Interviewer: How does a small helical protein grip a surface where aromatic and aliphatic side chains lie among charged ones, when covering any polar group means taking away its water? The target is a bacterial ferritin, and the binder is a 72-residue minibinder.

The target sequence: MLKAPMIEKLNEQMNLELYSSLLYQQMSAWCSFNSFEGAAAFLRRHAQEEMTHMQRLFDYLTDTGSLPRINTVQSPVAEYASLDELFRVTYEHEQLITSKIK

The starting binder: NRRRDELYRQAEGILERLRALEAASDLNDPADRRRAEAIADEFNRVFGALLQVLRELDAEAFGGPSSRRFWQ

Co-folded model of the target and the binder:
């Protein structure tokens, strides 16, 4: 049986994975639109991986008797000045998530 | 964590190379686009490895058996 602080942390992580999935999916669209098909494929794959991780957290919460709560999801940025800027956003996103645990 | 720090340094260096290419090049030119895609492939490899390391650190931060079950 999960304790409340653990439920809160797992639910927060689930929502972070969901947002990451949406961010990478939106970035893949920008890459395709700008004819960076290799980058688009890479980002689409990462979006799928993040969704799989979100789903595992979702299932773990339900399997242990908790109701997962999906929060309001902020729309990801859709337009980028360059491929470098796009990848820098991915880099900074992961840094930010990691610094939260530290 | 030494591996995480090394991967962040690699990623930063790759992004600086991409920025330099974009500043020096016309990415409507197919050859320049191919070079940008090659740099993107390098970043993808490093970023994938970084994501794996970050998940392992998250498992440690959440503690023991519950975190391990998530990632297996």
């Amino acid at each position: 049986m999960l304790k409340a602080p653990m439920i809160e942390k797992l639910n927060e992580q689930m929502n972070l994975e969901l947002y990451s999935s949406l961010l990478y999916q939106q970035m893949s669209a920008w890459c395709s639109f700008n004819s960076f098909e290799g980058a688009a494929a890479f980002l689409r794959r990462h979006a799928q991986e993040e969704m799989t991780h979100m789903q595992r957290l979702f299932d773990y919460l339900t399997d242990t008797g908790s109701l997962p709560r999906i929060n309001t999801v902020q729309s990801p940025v859709a337009e980028y000045a360059s491929l470098d800027e796009l990848f820098r956003v991915t880099y900074e996103h992961e840094q930010l998530i990691t610094s939260k645990i530290k | 964590n030494r591996r995480r720090d090394e991967l962040y340094r690699q990623a930063e260096g790759i992004l600086e190379r991409l920025r330099a290419l974009e500043a020096a090049s016309d990415l409507n030119d197919p050859a320049d686009r191919r070079r940008a895609e090659a740099i993107a492939d390098e970043f993808n490899r490093v970023f994938g490895a970084l994501l794996q390391v970050l998940r392992e650190l998250d498992a440690e931060a959440f503690g023991g058996p519950s975190s391990r079950r998530f990632w297996q």

Designer: It has to match both shape and chemistry, here using three helices. Every structure and binding effect I describe is computed, not measured. Each mutant is built on the incumbent, the best design so far, and compared with it.

Interviewer: Would ordering p.Tyr8His with p.Arg19Asn give me a better binder than the start?

Designer: No, a far worse one is predicted. In the binder's first helix, Tyr8 rests against target Tyr91 and Gln95, while Arg19 forms a salt bridge with target Asp84. The mutant cannot be placed reliably, so its contacts are unknown, and neither substitution can be blamed alone.

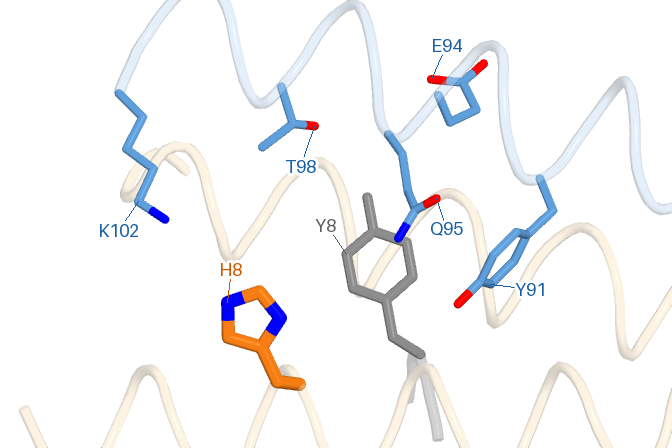
p.Tyr8His overlaid on the earlier pose, with the old side chain gray, the new one orange and target residues, including Tyr91 and Gln95, blue. Each close-up shows one of several predicted models, with close polar atoms joined by dashes; the text goes by what most predictions agree on, which may be fewer bonds.

Interviewer: Is binding worse or better with p.Ala11Trp plus p.Ala40Ile?

Designer: Worse, as modelled. Trp11 extends beyond target Tyr91 to Thr90 and Glu94, and Ile40, in the second helix, adds target Ala39 and Leu83 to its Phe87 contact. However, binder Arg55 loses its salt bridge to target Glu50. The combined bulk may shift how the helices sit.

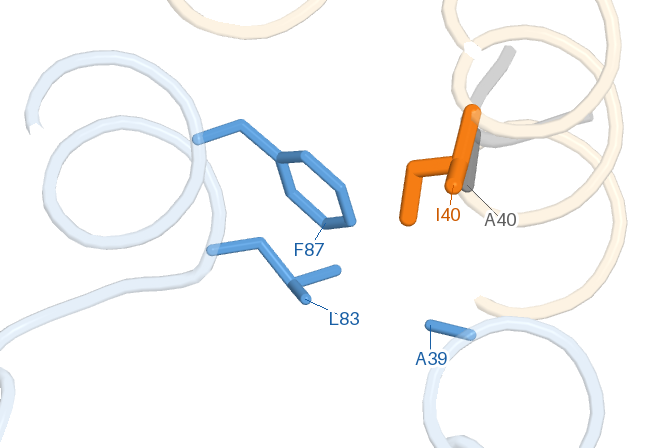
p.Ala40Ile beside target Ala39, Leu83 and Phe87.

Interviewer: What is your best estimate for p.Tyr8Lys: does it strengthen, weaken or preserve binding?

Designer: It strengthens it, by this estimate, and the mutant becomes the incumbent. Lys8 trades the ring's packing against target Tyr91 and Gln95 for a hydrogen bond to that glutamine, while binder Leu50 gains contact with target Tyr91. A flexible polar side chain may let the neighbouring helix settle closer.

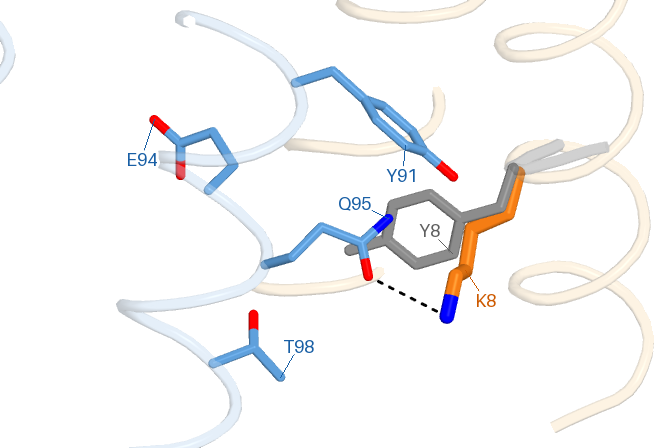
p.Tyr8Lys near target Tyr91, Glu94, Gln95 and Thr98.

Interviewer: Explain briefly how p.Leu18Glu changes binding.

Designer: It severely erodes predicted binding. Leu18, in the first helix, lies against target Leu83 and Asp84, and with glutamate no dependable arrangement emerges. The likely cost is twofold: hydrophobic packing disappears, and a negative charge arrives beside an aspartate.

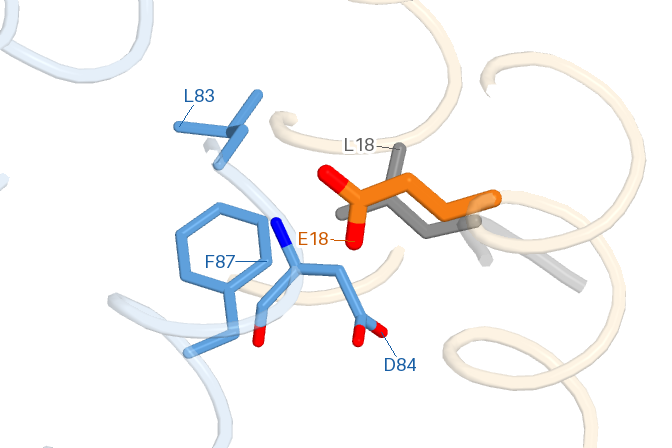
p.Leu18Glu with target Leu83, Asp84 and Phe87.

Interviewer: Would p.Asn44Gly give me a better binder than I have now?

Designer: No, expect a worse one. Asn44, in the second helix, leans on target Phe42, which glycine hardly reaches, and binder Lys8 also loses its hydrogen bond. Glycine's flexibility may additionally destabilize the helix.

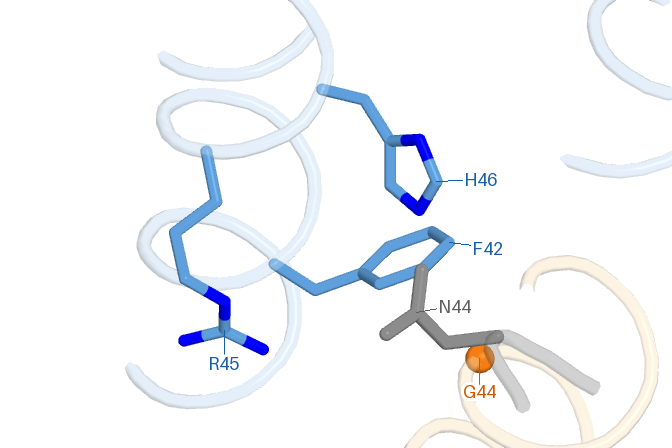
p.Asn44Gly facing target Phe42, Arg45 and His46.

Interviewer: Is binding worse or better with p.Ala36Leu?

Designer: Neither; the prediction is about unchanged. Ala36, in the second helix, only grazes target Leu83, whereas leucine reaches Phe36 in a target loop. The extra contact brings no evident benefit, so alanine stays.

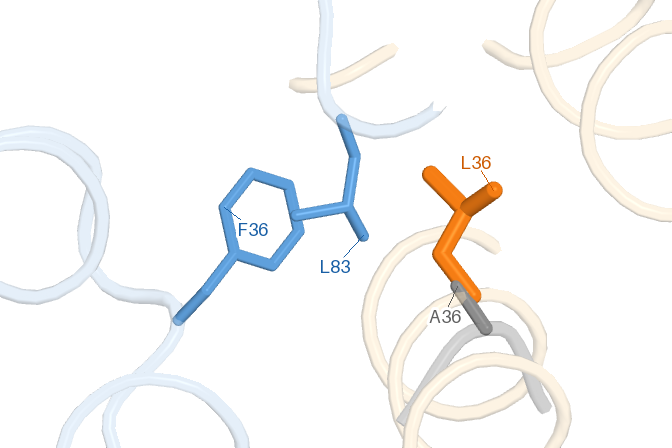
p.Ala36Leu near target Phe36 and Leu83.

Interviewer: Does p.Arg55Ser strengthen, weaken or preserve binding?

Designer: It preserves it, by this estimate. Serine gives up the second helix's salt bridge to target Glu50 and finds no lasting partner. Binder Ser66 and Gln72 gain contacts with target Met6 and His53, respectively, so either these compensate or the bridge contributes little.

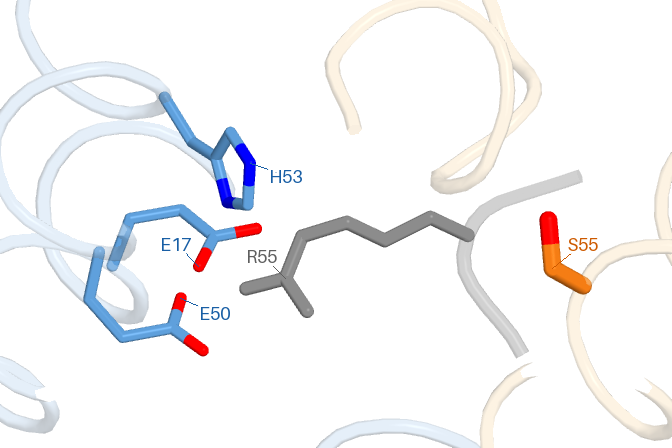
p.Arg55Ser with target Glu17, Glu50 and His53.

Interviewer: What does p.Glu37Asp do?

Designer: It erodes computed binding. The binder's Glu37, in the second helix, lies against target Phe36 and hydrogen-bonds to the backbone of target Glu37, Gly38 and Ala39. Aspartate keeps the charge but is one carbon shorter, and it merely brushes these residues, which suggests that reach matters in this design.

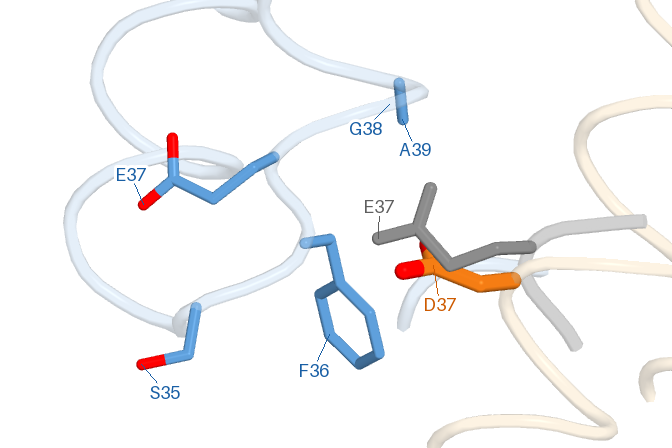
p.Glu37Asp beside target Phe36, Glu37, Gly38 and Ala39.

Interviewer: Would ordering p.Leu54Arg get me a better binder?

Designer: Yes, a far better one in the prediction, and it becomes the incumbent. Leu54, in the second helix, scarcely meets target Thr98. Arginine forms salt bridges with target Glu17, Glu50 and Glu94 and runs along target Ile97, Thr98 and Ile101. It probably suits this spot because its long stem supplies packing while its positive tip engages clustered acids. Binder Arg4 also takes over from Lys8 in hydrogen-bonding to target Gln95.

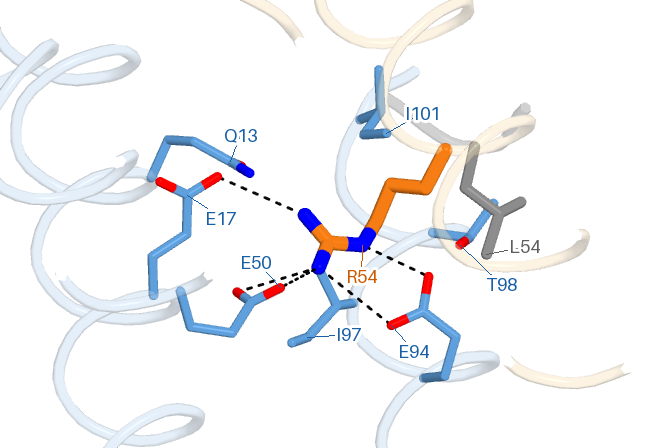
p.Leu54Arg among target Glu17, Glu50, Glu94, Ile97, Thr98 and Ile101.

Interviewer: Is binding worse or better with p.Ala36Ile?

Designer: Neither, as modelled. Isoleucine rests on target Phe36, which alanine only skims. As with leucine, filling this space makes little difference, and the incumbent stands.

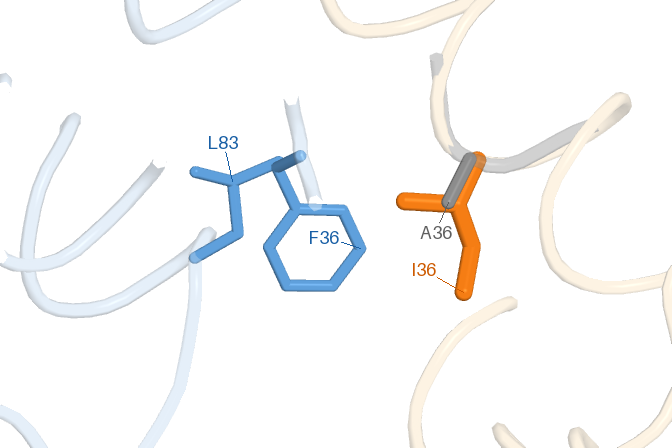
p.Ala36Ile next to target Phe36 and Leu83.

Interviewer: What is your estimate for p.Ala11Ile?

Designer: It preserves predicted binding. Both side chains sit against target Tyr91. Elsewhere, binder Glu16 gains a salt bridge to target Arg88 while binder Arg4 loses its hydrogen bond, changes that may offset each other.

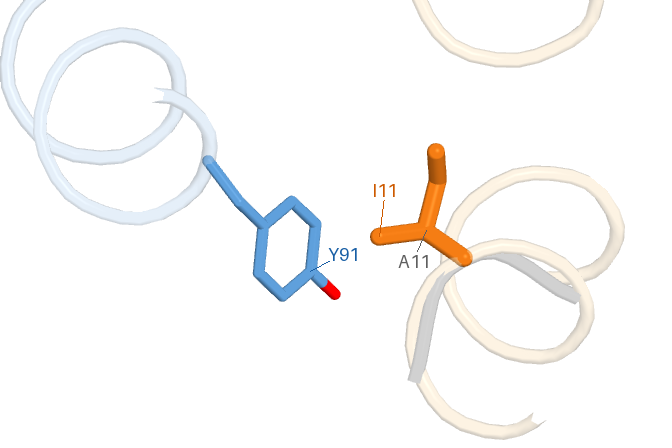
p.Ala11Ile beside target Tyr91.

Interviewer: How do p.Glu16Tyr and p.Phe70Tyr together change binding?

Designer: They leave computed binding much as it is. Binder position 16, in the first helix, stays at the fringe of target Arg88. In the third helix, Phe70 contacts target Arg56, Leu57 and Tyr60; tyrosine keeps the last, adds target Asp59 and hydrogen-bonds to target Asp63. That looks like an even exchange.

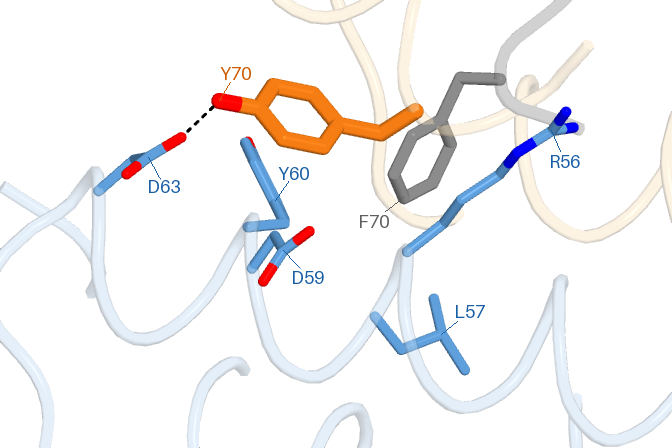
p.Phe70Tyr with target Arg56, Leu57, Asp59, Tyr60 and Asp63.

Interviewer: Would p.Glu37Asp, made on the present incumbent, give me a better binder?

Designer: No, an equivalent one is predicted. Aspartate again loses the backbone hydrogen bonds and barely reaches target Phe36. Those contacts don't explain why the earlier penalty disappears; perhaps anchoring by binder Arg54 makes the loss tolerable.

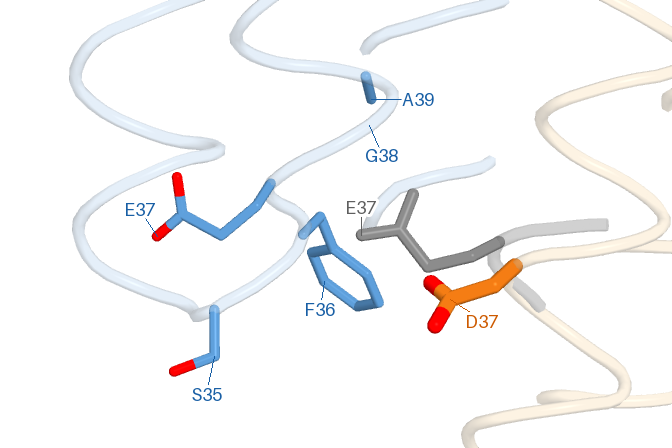
p.Glu37Asp alongside target Ser35 through Ala39.

Interviewer: Is binding worse or better with p.Leu50Lys?

Designer: Worse, by prediction. Leu50, in the second helix, sits against target Tyr91. Lysine keeps that contact and adds target Glu94 and Gln95, but forms no salt bridge, and binder Arg4 loses its hold on target Gln95 and Thr98. The new charge may be poorly satisfied and may push that arginine away.

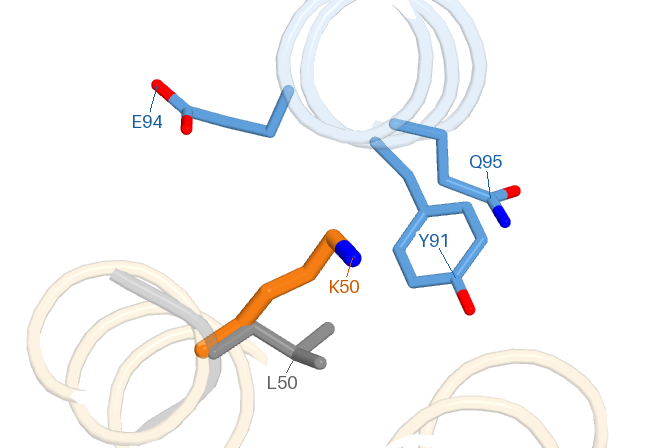
p.Leu50Lys near target Tyr91, Glu94 and Gln95.

Interviewer: Does p.Ala36Ile combined with p.Asp58Gln strengthen, weaken or preserve binding?

Designer: It strengthens it, by this estimate, and both substitutions join the incumbent. Asp58, in the second helix, holds a negative charge near target Glu17. Neutral glutamine hydrogen-bonds to target Gln13 and Glu17 and touches target Ile101. Ile36 again meets target Phe36, but it makes little difference alone, so the gain probably comes from replacing repulsion with hydrogen bonds at position 58.

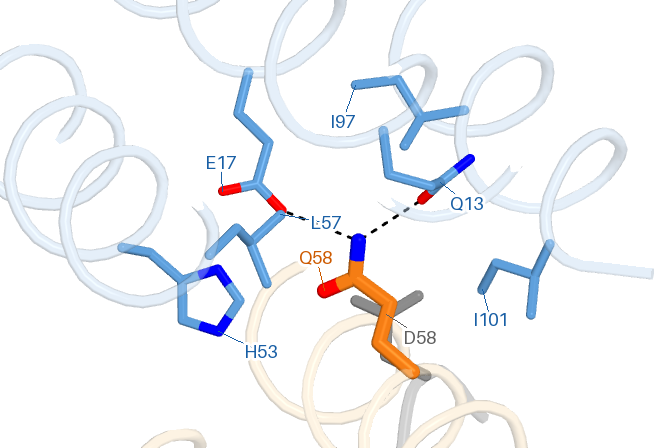
p.Asp58Gln with target Gln13, Glu17 and Ile101.

Interviewer: Explain how p.Glu37Gln changes binding.

Designer: It leaves modelled binding about as is. Glutamine keeps the hydrogen bond to the backbone of target Gly38, though it gives up contacts with target Phe36 and Glu37. The negative charge appears dispensable here.

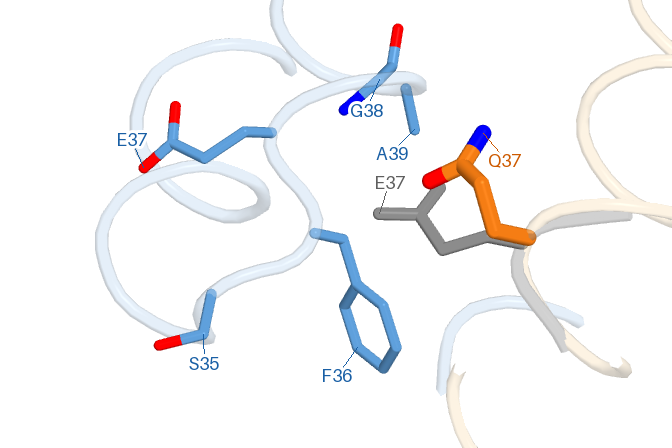
p.Glu37Gln near target Phe36, Glu37 and Gly38.

Interviewer: Would ordering p.Ala11Val improve on what I have?

Designer: No, expect an equivalent binder. Valine rests on target Tyr91 just as alanine does. Like isoleucine, it suggests that this position accepts a branched side chain without needing one.

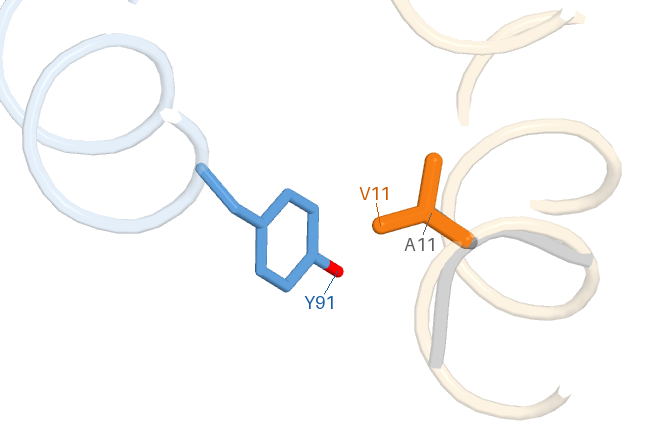
p.Ala11Val next to target Tyr91.

Interviewer: Is binding worse or better with p.Lys8Val?

Designer: Neither, in the prediction. Lys8 now lies against target Gln95 without a hydrogen bond, and valine makes only glancing contact with target Tyr91 and Gln95. Lysine's earlier advantage may therefore owe more to removing tyrosine than to adding charge.

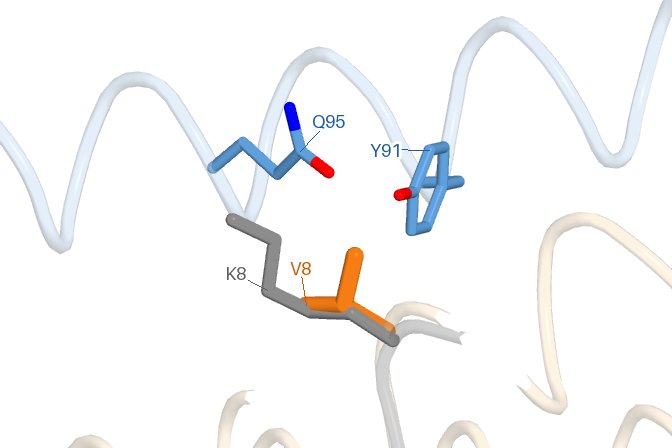
p.Lys8Val facing target Tyr91 and Gln95.

Interviewer: What is your best estimate for p.Phe47Met with p.Arg55Gln?

Designer: The pair is expected to preserve binding, so the incumbent stands. Phe47, in the second helix, contacts target Tyr24, His46, Thr90 and Glu94, whereas methionine touches target Tyr91 and Glu94. Gln55 stays against target His53 but loses the bridge to target Glu50. New contacts elsewhere, including binder Leu51 with target Glu49, may compensate.

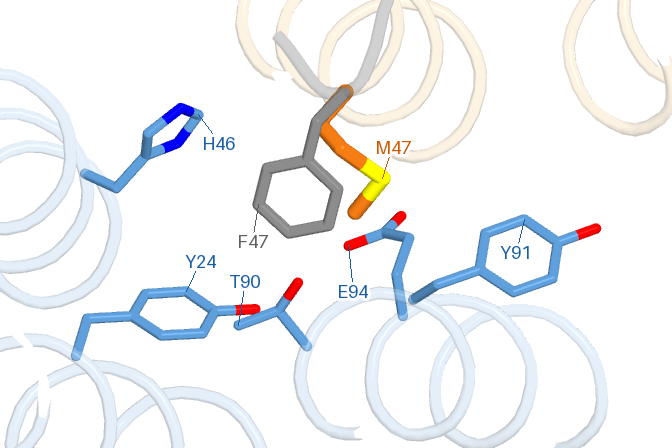
p.Phe47Met among target Tyr24, His46, Thr90, Tyr91 and Glu94.

Interviewer: Which design ranks highest overall?

Designer: The one carrying p.Tyr8Lys, p.Ala36Ile, p.Leu54Arg and p.Asp58Gln. It is predicted to bind far better than the start, and its interface is modelled with confidence.

Its sequence: NRRRDELKRQAEGILERLRALEAASDLNDPADRRRIEAIADEFNRVFGALLQVRRELQAEAFGGPSSRRFWQ

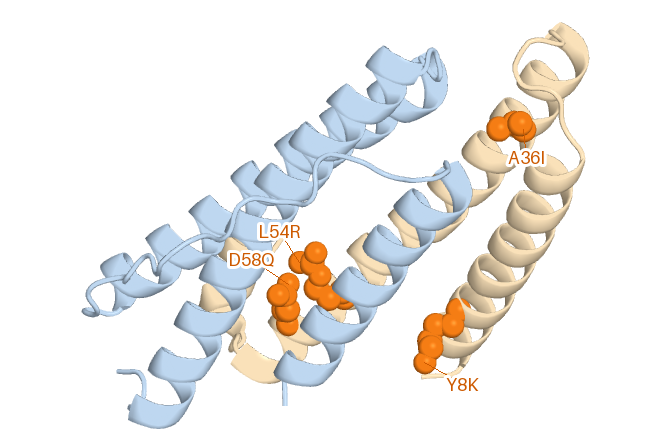
The whole complex, with the target pale blue, the binder pale orange and side chains that differ from the start as orange spheres.

Interviewer: What does this target want from a binder?

Designer: Above all, the predictions favor complementing its acids: arginine at binder position 54 to reach target Glu17, Glu50 and Glu94, and probably a neutral hydrogen-bonding side chain at 58. They favor hydrophobic leucines at binder 18, against target Leu83 and Phe87, and at binder 50, against target Tyr91. Binder 44 does better with asparagine reaching target Phe42, and binder 8 with lysine or valine in place of tyrosine. At binder 37, glutamate or glutamine can reach the target backbone, although the value of that reach depends on the rest of the design.

The predictions argue against glutamate at binder 18, lysine at 50 and glycine at 44. They also disfavor two binder pairs whose members remain unseparated: His8 with Asn19, and Trp11 with Ile40. Modest added bulk at 11 or 36 and the salt bridge from 55 seem to matter little, so an extra contact is not in itself a reason to expect tighter binding.